# Redesigning a nanobody against a Bacillales ADP-ribosyltransferase

The target is an ADP-ribosyltransferase from Bacillales: MGEHLNRTLEDNNSGKVVTYTSSEGHLTRPDSIGRNAKDEIDLVHDHKHKISDKEHVIHNDSQMRAEREMLEDKSGSHIVTISSDKPDLNGIPPKPRPSGPLGEKSEIYYTDPSSGKVTHKWEGNSRLPGGGRWKKL

The starting nanobody, numbered sequentially rather than by an antibody scheme: QVQLVESGGGLVQAGGSLRLSCAASRSDFFFLSMGWYRQAPGKQRELVADIFSSGRTSYADSVKGRFTIARDNAKNTAYLQMNSLKPEDTAVYYCNALPLSYGFKSLWGQGTQVTVSS

Modelled complex:
């Protein structure tokens, strides 16, 4: 296959969607995928929005494990973007946040829901409350 | 709008070195990846090197060991150090960057000429 001249995070919600059934039996369809020059999936992206106080931790669950397994290029990246209607990014612990295992295994970013822009990256640290901190980008 | 501005190209003798820079015009965009492609006359554009926000890099086989890519996320700038240049490295080098946003396509610079004389 020739070179991919325009690399994008391709929207995976309509048309020729890409799905994957993990070795654990979990069927997943990530929000976006990216492919390298060999047409191998090397980027898998999902977005999680948290509302109010109901849930503020994104866990390393079967969906997240399935999405990482979907990477055909083993050097590729599993990317999780997180937003909240009521963030407390400098809180003790931060809100929202990934669980320790998720933050260790995936690239985690905070997205401001009003602008759609990525504003922070999660830096894991087991010595901190909540297992890490949001570093402003 | 965000623009990518390349610099550092030029004419150099074989065995020499050049350092390309690619700076985004705005600091409020986050790029998942930044890198360079090159296109020689009569050839298709090819990936030379890229670097992701994770620090992961990839290189074309023809440049491994001679070129090094790095990025400075605070400045939204990527650098390509090109050592041991050969005449076959002669091409227009295009900066490429992929913003981390739904539906955004990668952005391209206008290109900078690198000419390696024997």
């Amino acid at each position: 296959m020739g070179e991919h001249l325009n690399r994008t995070l391709e929207d995976n919600n309509s048309g020729k969607v890409v799905t994957y059934t993990s070795s654990e039996g979990h069927l997943t369809r990530p929000d976006s995928i990216g492919r390298n020059a060999k047409d191998e999936i090397d980027l898998v992206h999902d977005h999680k929005h948290k509302i109010s106080d109901k849930e503020h931790v994104i866990h390393n669950d079967s969906q997240m494990r399935a999405e990482r397994e979907m990477l055909e290029d083993k050097s590729g990246s599993h990317i999780v973007t997180i937003s909240s209607d009521k963030p407390d990014l400098n809180g003790i612990p931060p809100k929202p946040r990934p669980s320790g295992p998720l933050g260790e295994k995936s690239e985690i970013y905070y997205t401001d829901p009003s602008s759609g822009k990525v504003t922070h990256k999660w830096e894991g640290n087991s010595r901190l409350p909540g297992g890490g901190r949001w570093k402003k980008l | 709008q965000v623009q990518l501005v390349e610099s550092g190209g030029g004419l150099v003798q074989a065995g020499g070195s050049l350092r390309l820079s690619c700076a985004a015009s705005r600091s409020d965009f986050f790029f998942l990846s930044m890198g360079w492609y090159r296109q020689a006359p009569g050839k298709q554009r090819e990936l030379v090197a890229d670097i992701f926000s994770s620090g992961r890099t990839s290189y074309a086989d023809s440049v491994k060991g001679r070129f090094t890519i790095a990025r400075d996320n605070a400045k939204n700038t990527a650098y390509l150090q090109m050592n041991s240049l050969k005449p076959e490295d002669t091409a227009v080098y295009y900066c490429n960057a992929l913003p981390l946003s739904y539906g955004f396509k990668s952005l391209w610079g206008q290109g900078t000429q690198v000419t390696v004389s024997s």

Every structure here, and every verdict on whether a change strengthens, weakens or preserves binding, is computed rather than measured.

## S54N, K105R and S106E

In the starting nanobody, our first parent, S54 in CDR2 grazes target S77 and E107. In CDR3, K105 rests against target T8, and S106 hydrogen-bonds to the backbone of target R7.

The mutant is predicted to be harmful, so the parent stays. No reliable bound structure emerges, but one possibility is that glutamate's negative charge sits poorly against the target's backbone.

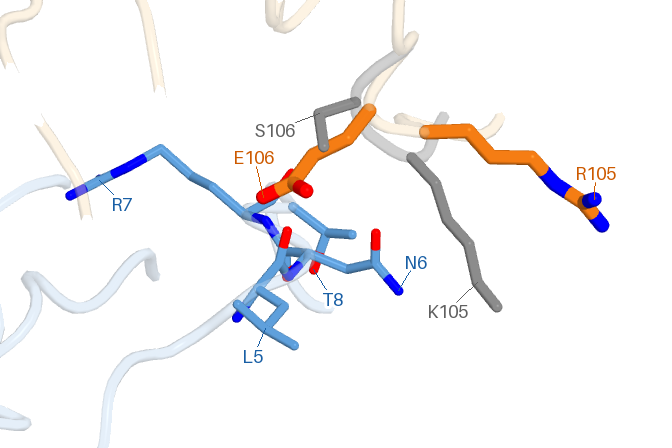
S106E and K105R, laid onto the parent's pose near target L5, N6, R7 and T8, with old side chains in gray, new ones in orange and target residues in blue. In every panel, a dashed line is a polar contact in that particular model; only those that persist from model to model count as bonds in the text.

## S54N, Y102T and K105R

S54N and K105R return, now with Y102T. The parent's Y102, in CDR3, hydrogen-bonds to target D31 and lies against D31, H45 and H47.

This combination is predicted to be harmless but no better, and it is not carried forward. N54 gains a hydrogen bond to target E107, T102 and R105 make no lasting contact, and binder R56 loses its salt bridge to target D42. Gains and losses may cancel. The result casts suspicion on S106E in the previous mutant, although Y102T muddies the comparison.

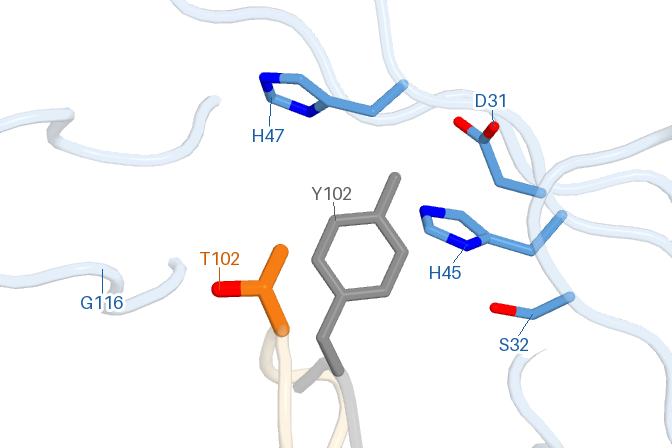
Y102T with target D31, S32, H45, H47 and G116.

## L32Y, R56Y and K105H

Binder L32, in CDR1, nestles against target L43 and I79, while K105 touches target T8. R56, in CDR2, pairs with target D42, hydrogen-bonds to the backbone of S75 and lies along S75 and G76.

The set is computed to be strongly unfavorable, and the nanobody cannot be placed with confidence. Tyrosine cannot replace arginine's charge at 56, and it may be too bulky for leucine's place at 32.

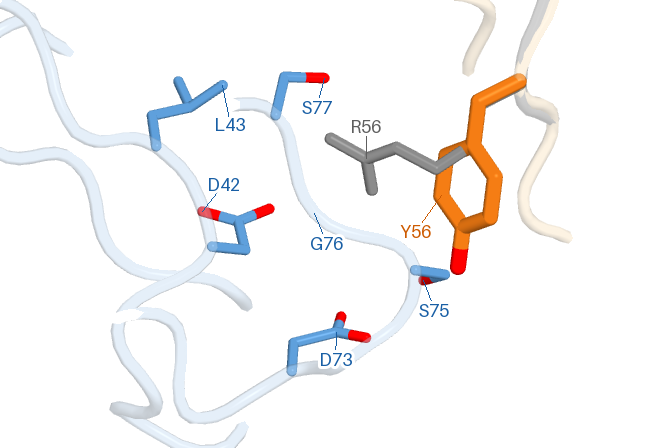
R56Y, laid onto the parent's pose, with target D42, L43, D73 and S75 to S77.

## R56N, L98I and K105H

Here R56, the partner of target D42, becomes asparagine. The other substitutions fall in CDR3, where L98 leans on target R7 and T8, and K105 on T8.

This mutant is predicted to be very harmful. Its binding geometry is uncertain, but a short, neutral asparagine probably cannot span target D42 and S75 as arginine does. The CDR3 substitutions may share the blame.

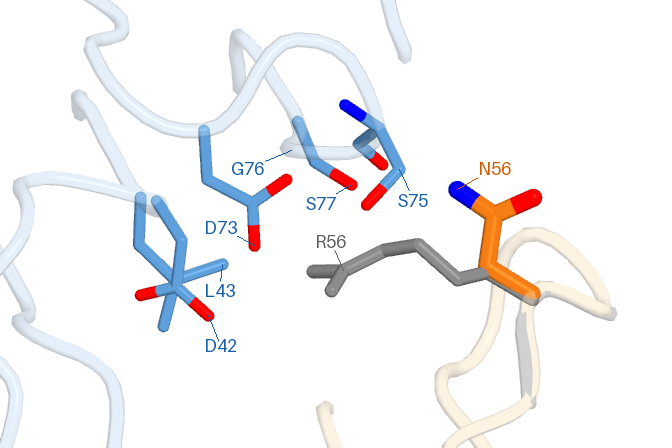
R56N on the parent's pose, near target D42, S75, G76 and S77.

## L100N and S106Q

The parent's L100, in CDR3, sits on a largely hydrophobic patch formed by target strand residues I79, T81, Y109 and V118. Binder S106 bonds to the backbone of target R7.

The pair is computed to be highly unfavorable, with no dependable pose. L100N is the natural suspect, since an amide buried on this patch would give up water and find few polar partners in return.

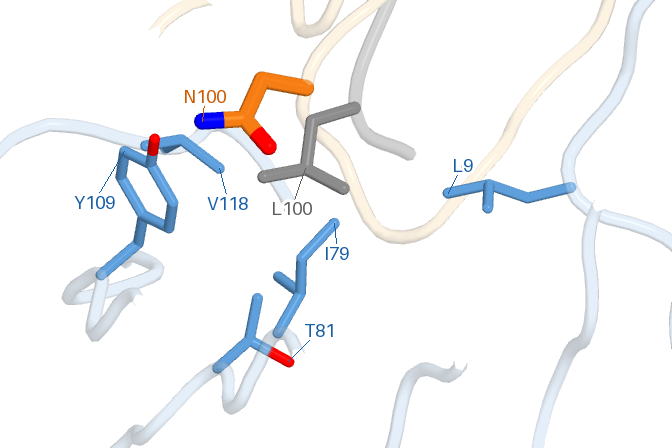
L100N, overlaid on the parent's pose, with target L9, I79, T81, Y109 and V118.

## S54H and S106D

Both substitutions replace binder serines: S54, which brushes target S77 and E107, and S106, beside the backbone of target R7.

Together they are predicted to be very harmful, and no clear binding mode appears. Aspartate echoes the earlier glutamate, suggesting that position 106 dislikes an acid, though the larger histidine at 54 could also matter.

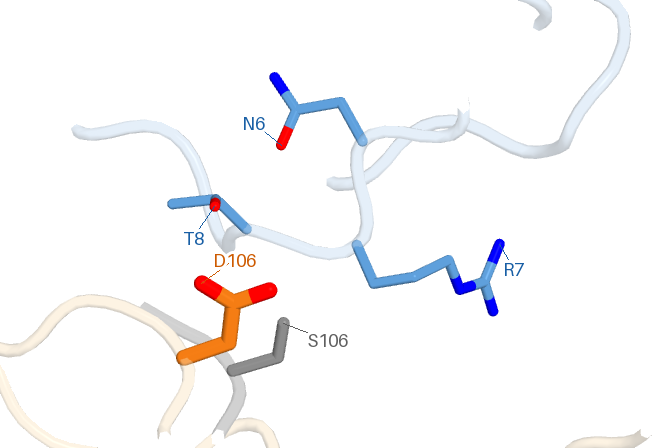
S106D beside target N6, R7 and T8.

## F30M, S53G and S54G

Binder F30, in CDR1, presses its ring against target Y109, V118 and L137. S53 hydrogen-bonds to target E107 and Y109, while its neighbor S54 makes only glancing contact.

The computed effect is strongly unfavorable. With no trustworthy pose, the reasons are inferred: methionine lacks the ring's flat surface, and consecutive glycines remove hydroxyls and may loosen CDR2.

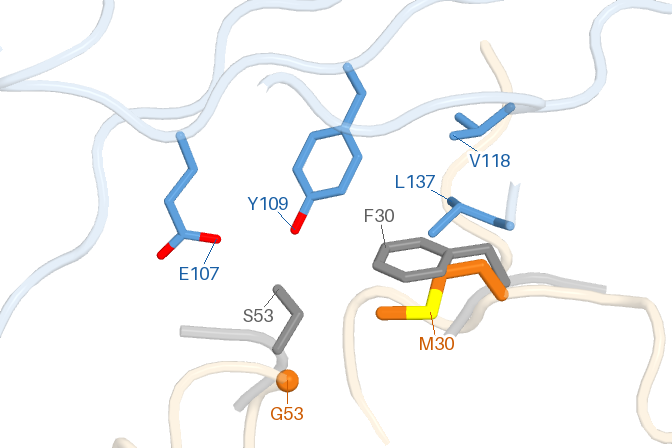
F30M and S53G with target E107, Y109, V118 and L137.

## F31I, Y102T and S106Q

Binder F31, in CDR1, has no consistent contact with the target. Y102 lies against target D31, H45 and H47, and S106 bonds to the backbone of target R7.

This mutant is predicted to be helpful and becomes the parent. T102 now rests on target G116 and forms a backbone-to-backbone hydrogen bond with it. I31 still has no steady partner, Q106 only skims target N6 and T8, and binder S53 loses its bond to target Y109.

Threonine favors an extended backbone, which may help CDR3 pair with the target strand. Yet Y102T makes no such bond in its earlier combination, so the credit belongs to the whole set. The serine's bond at 106 appears dispensable.

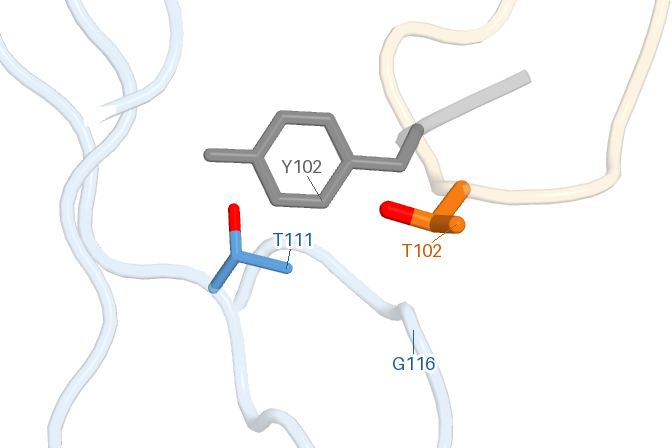
Y102T near target T111 and G116, with the old binder laid onto the new pose.

## F29Q, R56A and Q106Y

In the new parent, F29 in CDR1 lies against target K117, and Q106 skims target N6 and T8. R56 keeps its contacts with target D42, S75 and G76 and also hydrogen-bonds to S77.

The substitutions are predicted to be severely harmful and leave the pose unresolved. Alanine can make none of arginine's side-chain bonds, a plausible cause, and losing the ring at 29 may add to the cost.

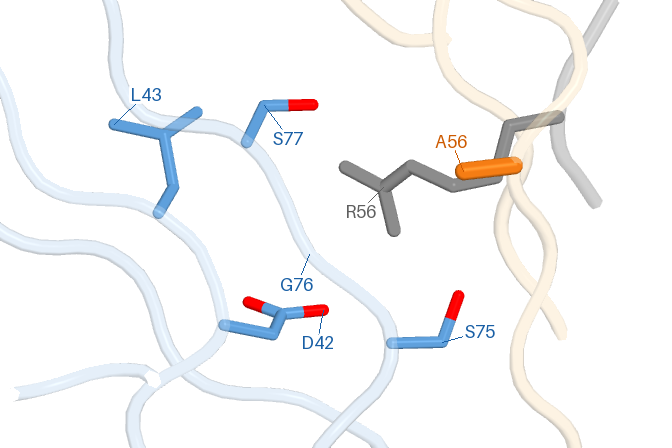
R56A with target D42, L43, S75, G76 and S77.

## L32R, L100R and Q106H

Binder L32 touches target I79, and L100 is surrounded by target H45, I79, T81, Y109 and V118. Both become arginine, while the lightly engaged Q106 becomes histidine.

This mutant is computed to be highly unfavorable, with no convincing placement on the target. Two long, charged side chains probably cannot settle on the hydrophobic surface that the leucines cover.

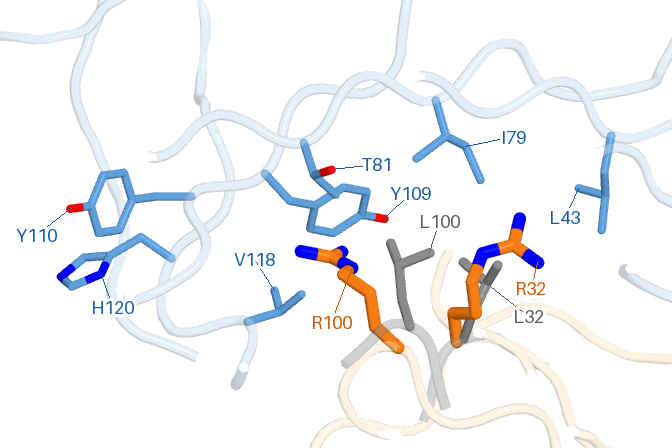
L100R and L32R on the parent's pose, near target L43, I79, T81, Y109 and V118.

## F30W, F52W and T102N

Two binder rings grow: F30, against target Y109, V118 and L137, and F52 in CDR2, against target L43. T102, paired with target G116, becomes asparagine.

The result is predicted to be very harmful, and the new contacts cannot be read reliably. Tryptophan may be too large at either site, or asparagine may bend CDR3 away from the target strand.

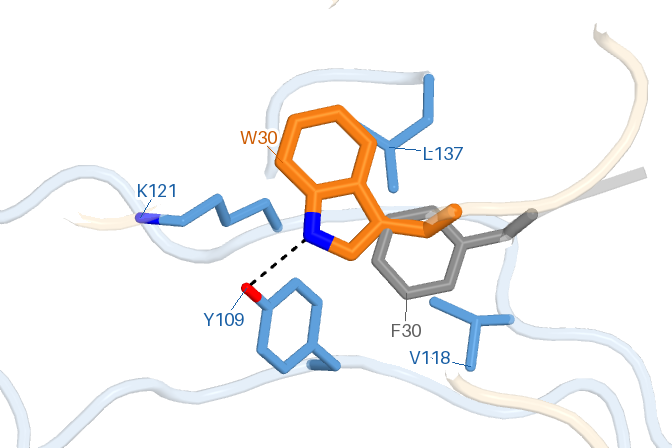
F30W with target Y109, V118, K121 and L137.

## F30I, S101K and T102N

Isoleucine replaces F30 on the target's Y109, V118 and L137 patch. In CDR3, the parent's S101 hydrogen-bonds to the backbone of target V118, and T102 to that of G116.

These changes are computed to be strongly unfavorable and yield no settled pose. Isoleucine may cover the patch less well than a ring, and lysine may not fit so near the target backbone. T102N, shared with the previous mutant, could contribute to both results.

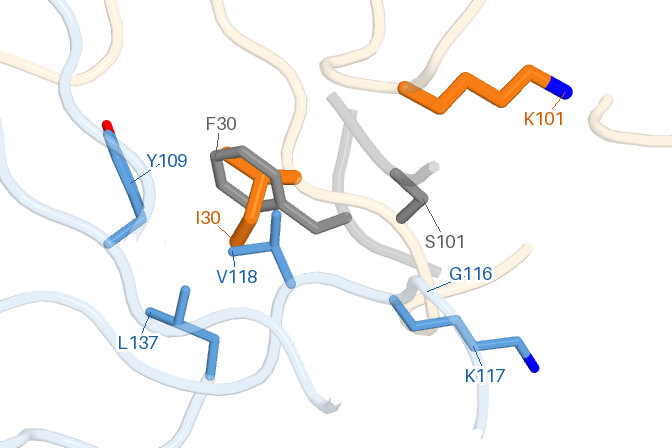
F30I and S101K with target Y109, G116, K117, V118 and L137.

## R56P and L98P

Prolines replace binder R56, which holds target D42 and the S75 to S77 stretch, and binder L98, which now leans on target L9.

The pair is predicted to be very harmful. No credible complex is available to show why, but proline removes the salt bridge and restricts the backbone, so it could distort either loop.

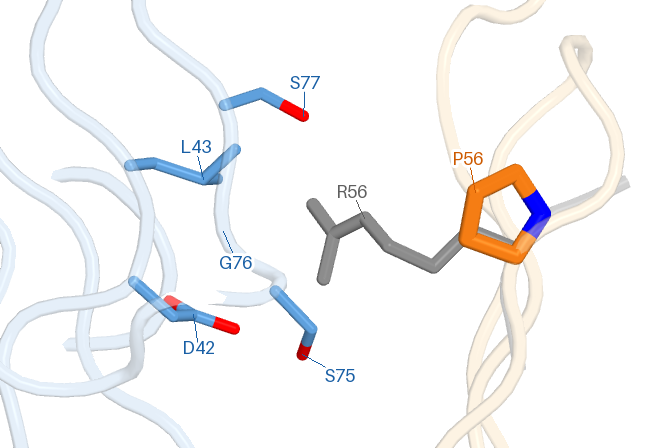
R56P, laid onto the parent's pose, with target D42, L43 and S75 to S77.

## R56S, L98P and S101R

This mutant removes the arginine facing target D42 and adds one at S101, beside the backbone of target V118. L98, against target L9, again becomes proline.

The outcome is computed to be highly unfavorable, with the pose in doubt. Every replacement of R56 has removed its charge and fared badly, though never as a lone substitution. Arginine at 101, like lysine, may simply lack room.

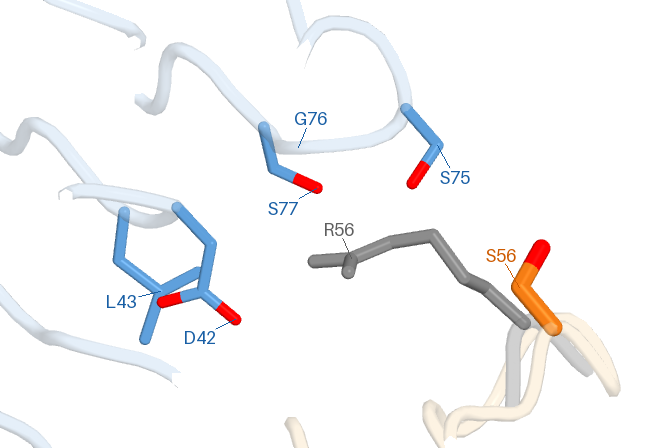
R56S on the parent's pose, near target D42, L43, S75, G76 and S77.

## G103S and F104L

These neighbors sit in CDR3, and neither G103 nor F104 holds a steady contact with the target.

The mutant is predicted to be very helpful and takes over as the parent. L104 tucks against target L9, S32 and H45, while S103 grazes H45. Binder T102 gains contact with target H47 and T111, and Q106 with target L9, although F52 slips off target L43.

Leucine may fit a recess that the larger, rigid ring cannot enter, and serine may steady the loop in place of glycine. Their contributions cannot be separated.

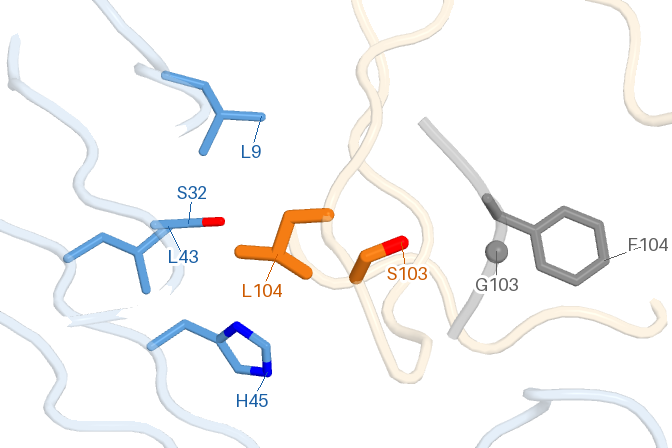
F104L and G103S with target L9, S32, L43 and H45, the old binder laid onto the new pose.

## P99I, S101G and K105R

In this parent's CDR3, P99 has no lasting target contact. S101 lightly brushes target H45, T81, T111, G116 and V118, and K105 just reaches target L9.

The set is computed to be favorable and is kept. The pose shifts: the backbone of G101 hydrogen-bonds to target T111, and L104 adds contact with target L43. I99 has no steady partner, and R105 only grazes target L9 and D11.

Since the new side chains touch so little, the gain probably comes from loop shape. Removing a proline and adding a glycine may let CDR3 settle closer to the target strands.

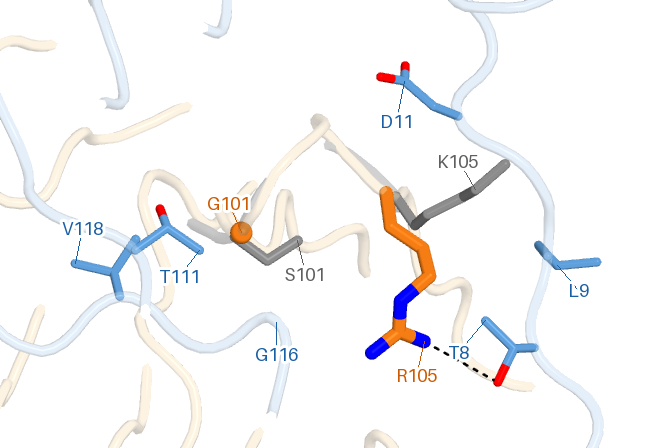
S101G and K105R with target T8, L9, D11, T111, G116 and V118.

## What this target wants from a binder

The best design carries F31I, P99I, S101G, Y102T, G103S, F104L, K105R and S106Q. Its predicted binding is far more favorable than that of the starting nanobody, and its interface is modelled with confidence.

Its sequence is: QVQLVESGGGLVQAGGSLRLSCAASRSDFFILSMGWYRQAPGKQRELVADIFSSGRTSYADSVKGRFTIARDNAKNTAYLQMNSLKPEDTAVYYCNALILGTSLRQLWGQGTQVTVSS

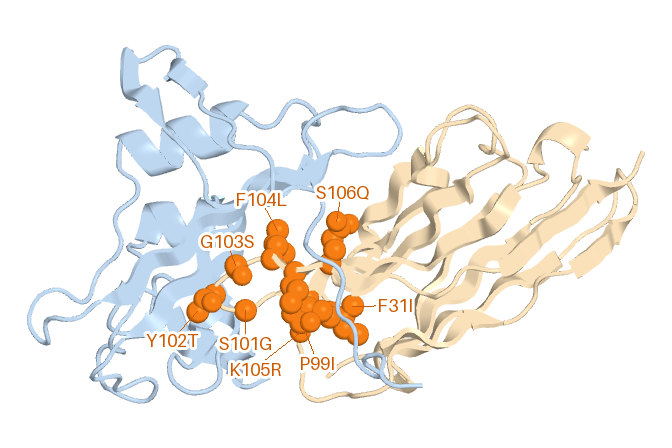
The whole final complex, with the target in pale blue, the binder in pale orange and side chains that differ from the start as orange spheres.

The predictions favor hydrophobic side chains of well-matched size across the target's strands. Binder L100 covers target H45, I79, T81, Y109 and V118, and F30 covers target Y109, V118 and L137. Binder L32, F52 and L104 gather around target L43, with L104 also reaching target S32 and H45.

Around that core, they favor keeping arginine at 56 to pair with target D42 and bond to S75 and S77. Binder D28 and F29 meet target K117, though the D28 salt bridge is untested. In CDR3, small residues suit positions 101 to 103, with the backbone of G101 bonding to target T111 and T102 resting on target H47.

The predictions disfavor mutants that replace R56 or F30, put polar or charged residues at 32 or 100, or introduce proline at 98, a long basic side chain at 101 or an acid at 106. Each mutant combines substitutions, so these single-position lessons remain inferences. The predicted gains come from preserving the hydrophobic core and R56 while reshaping CDR3 around L100.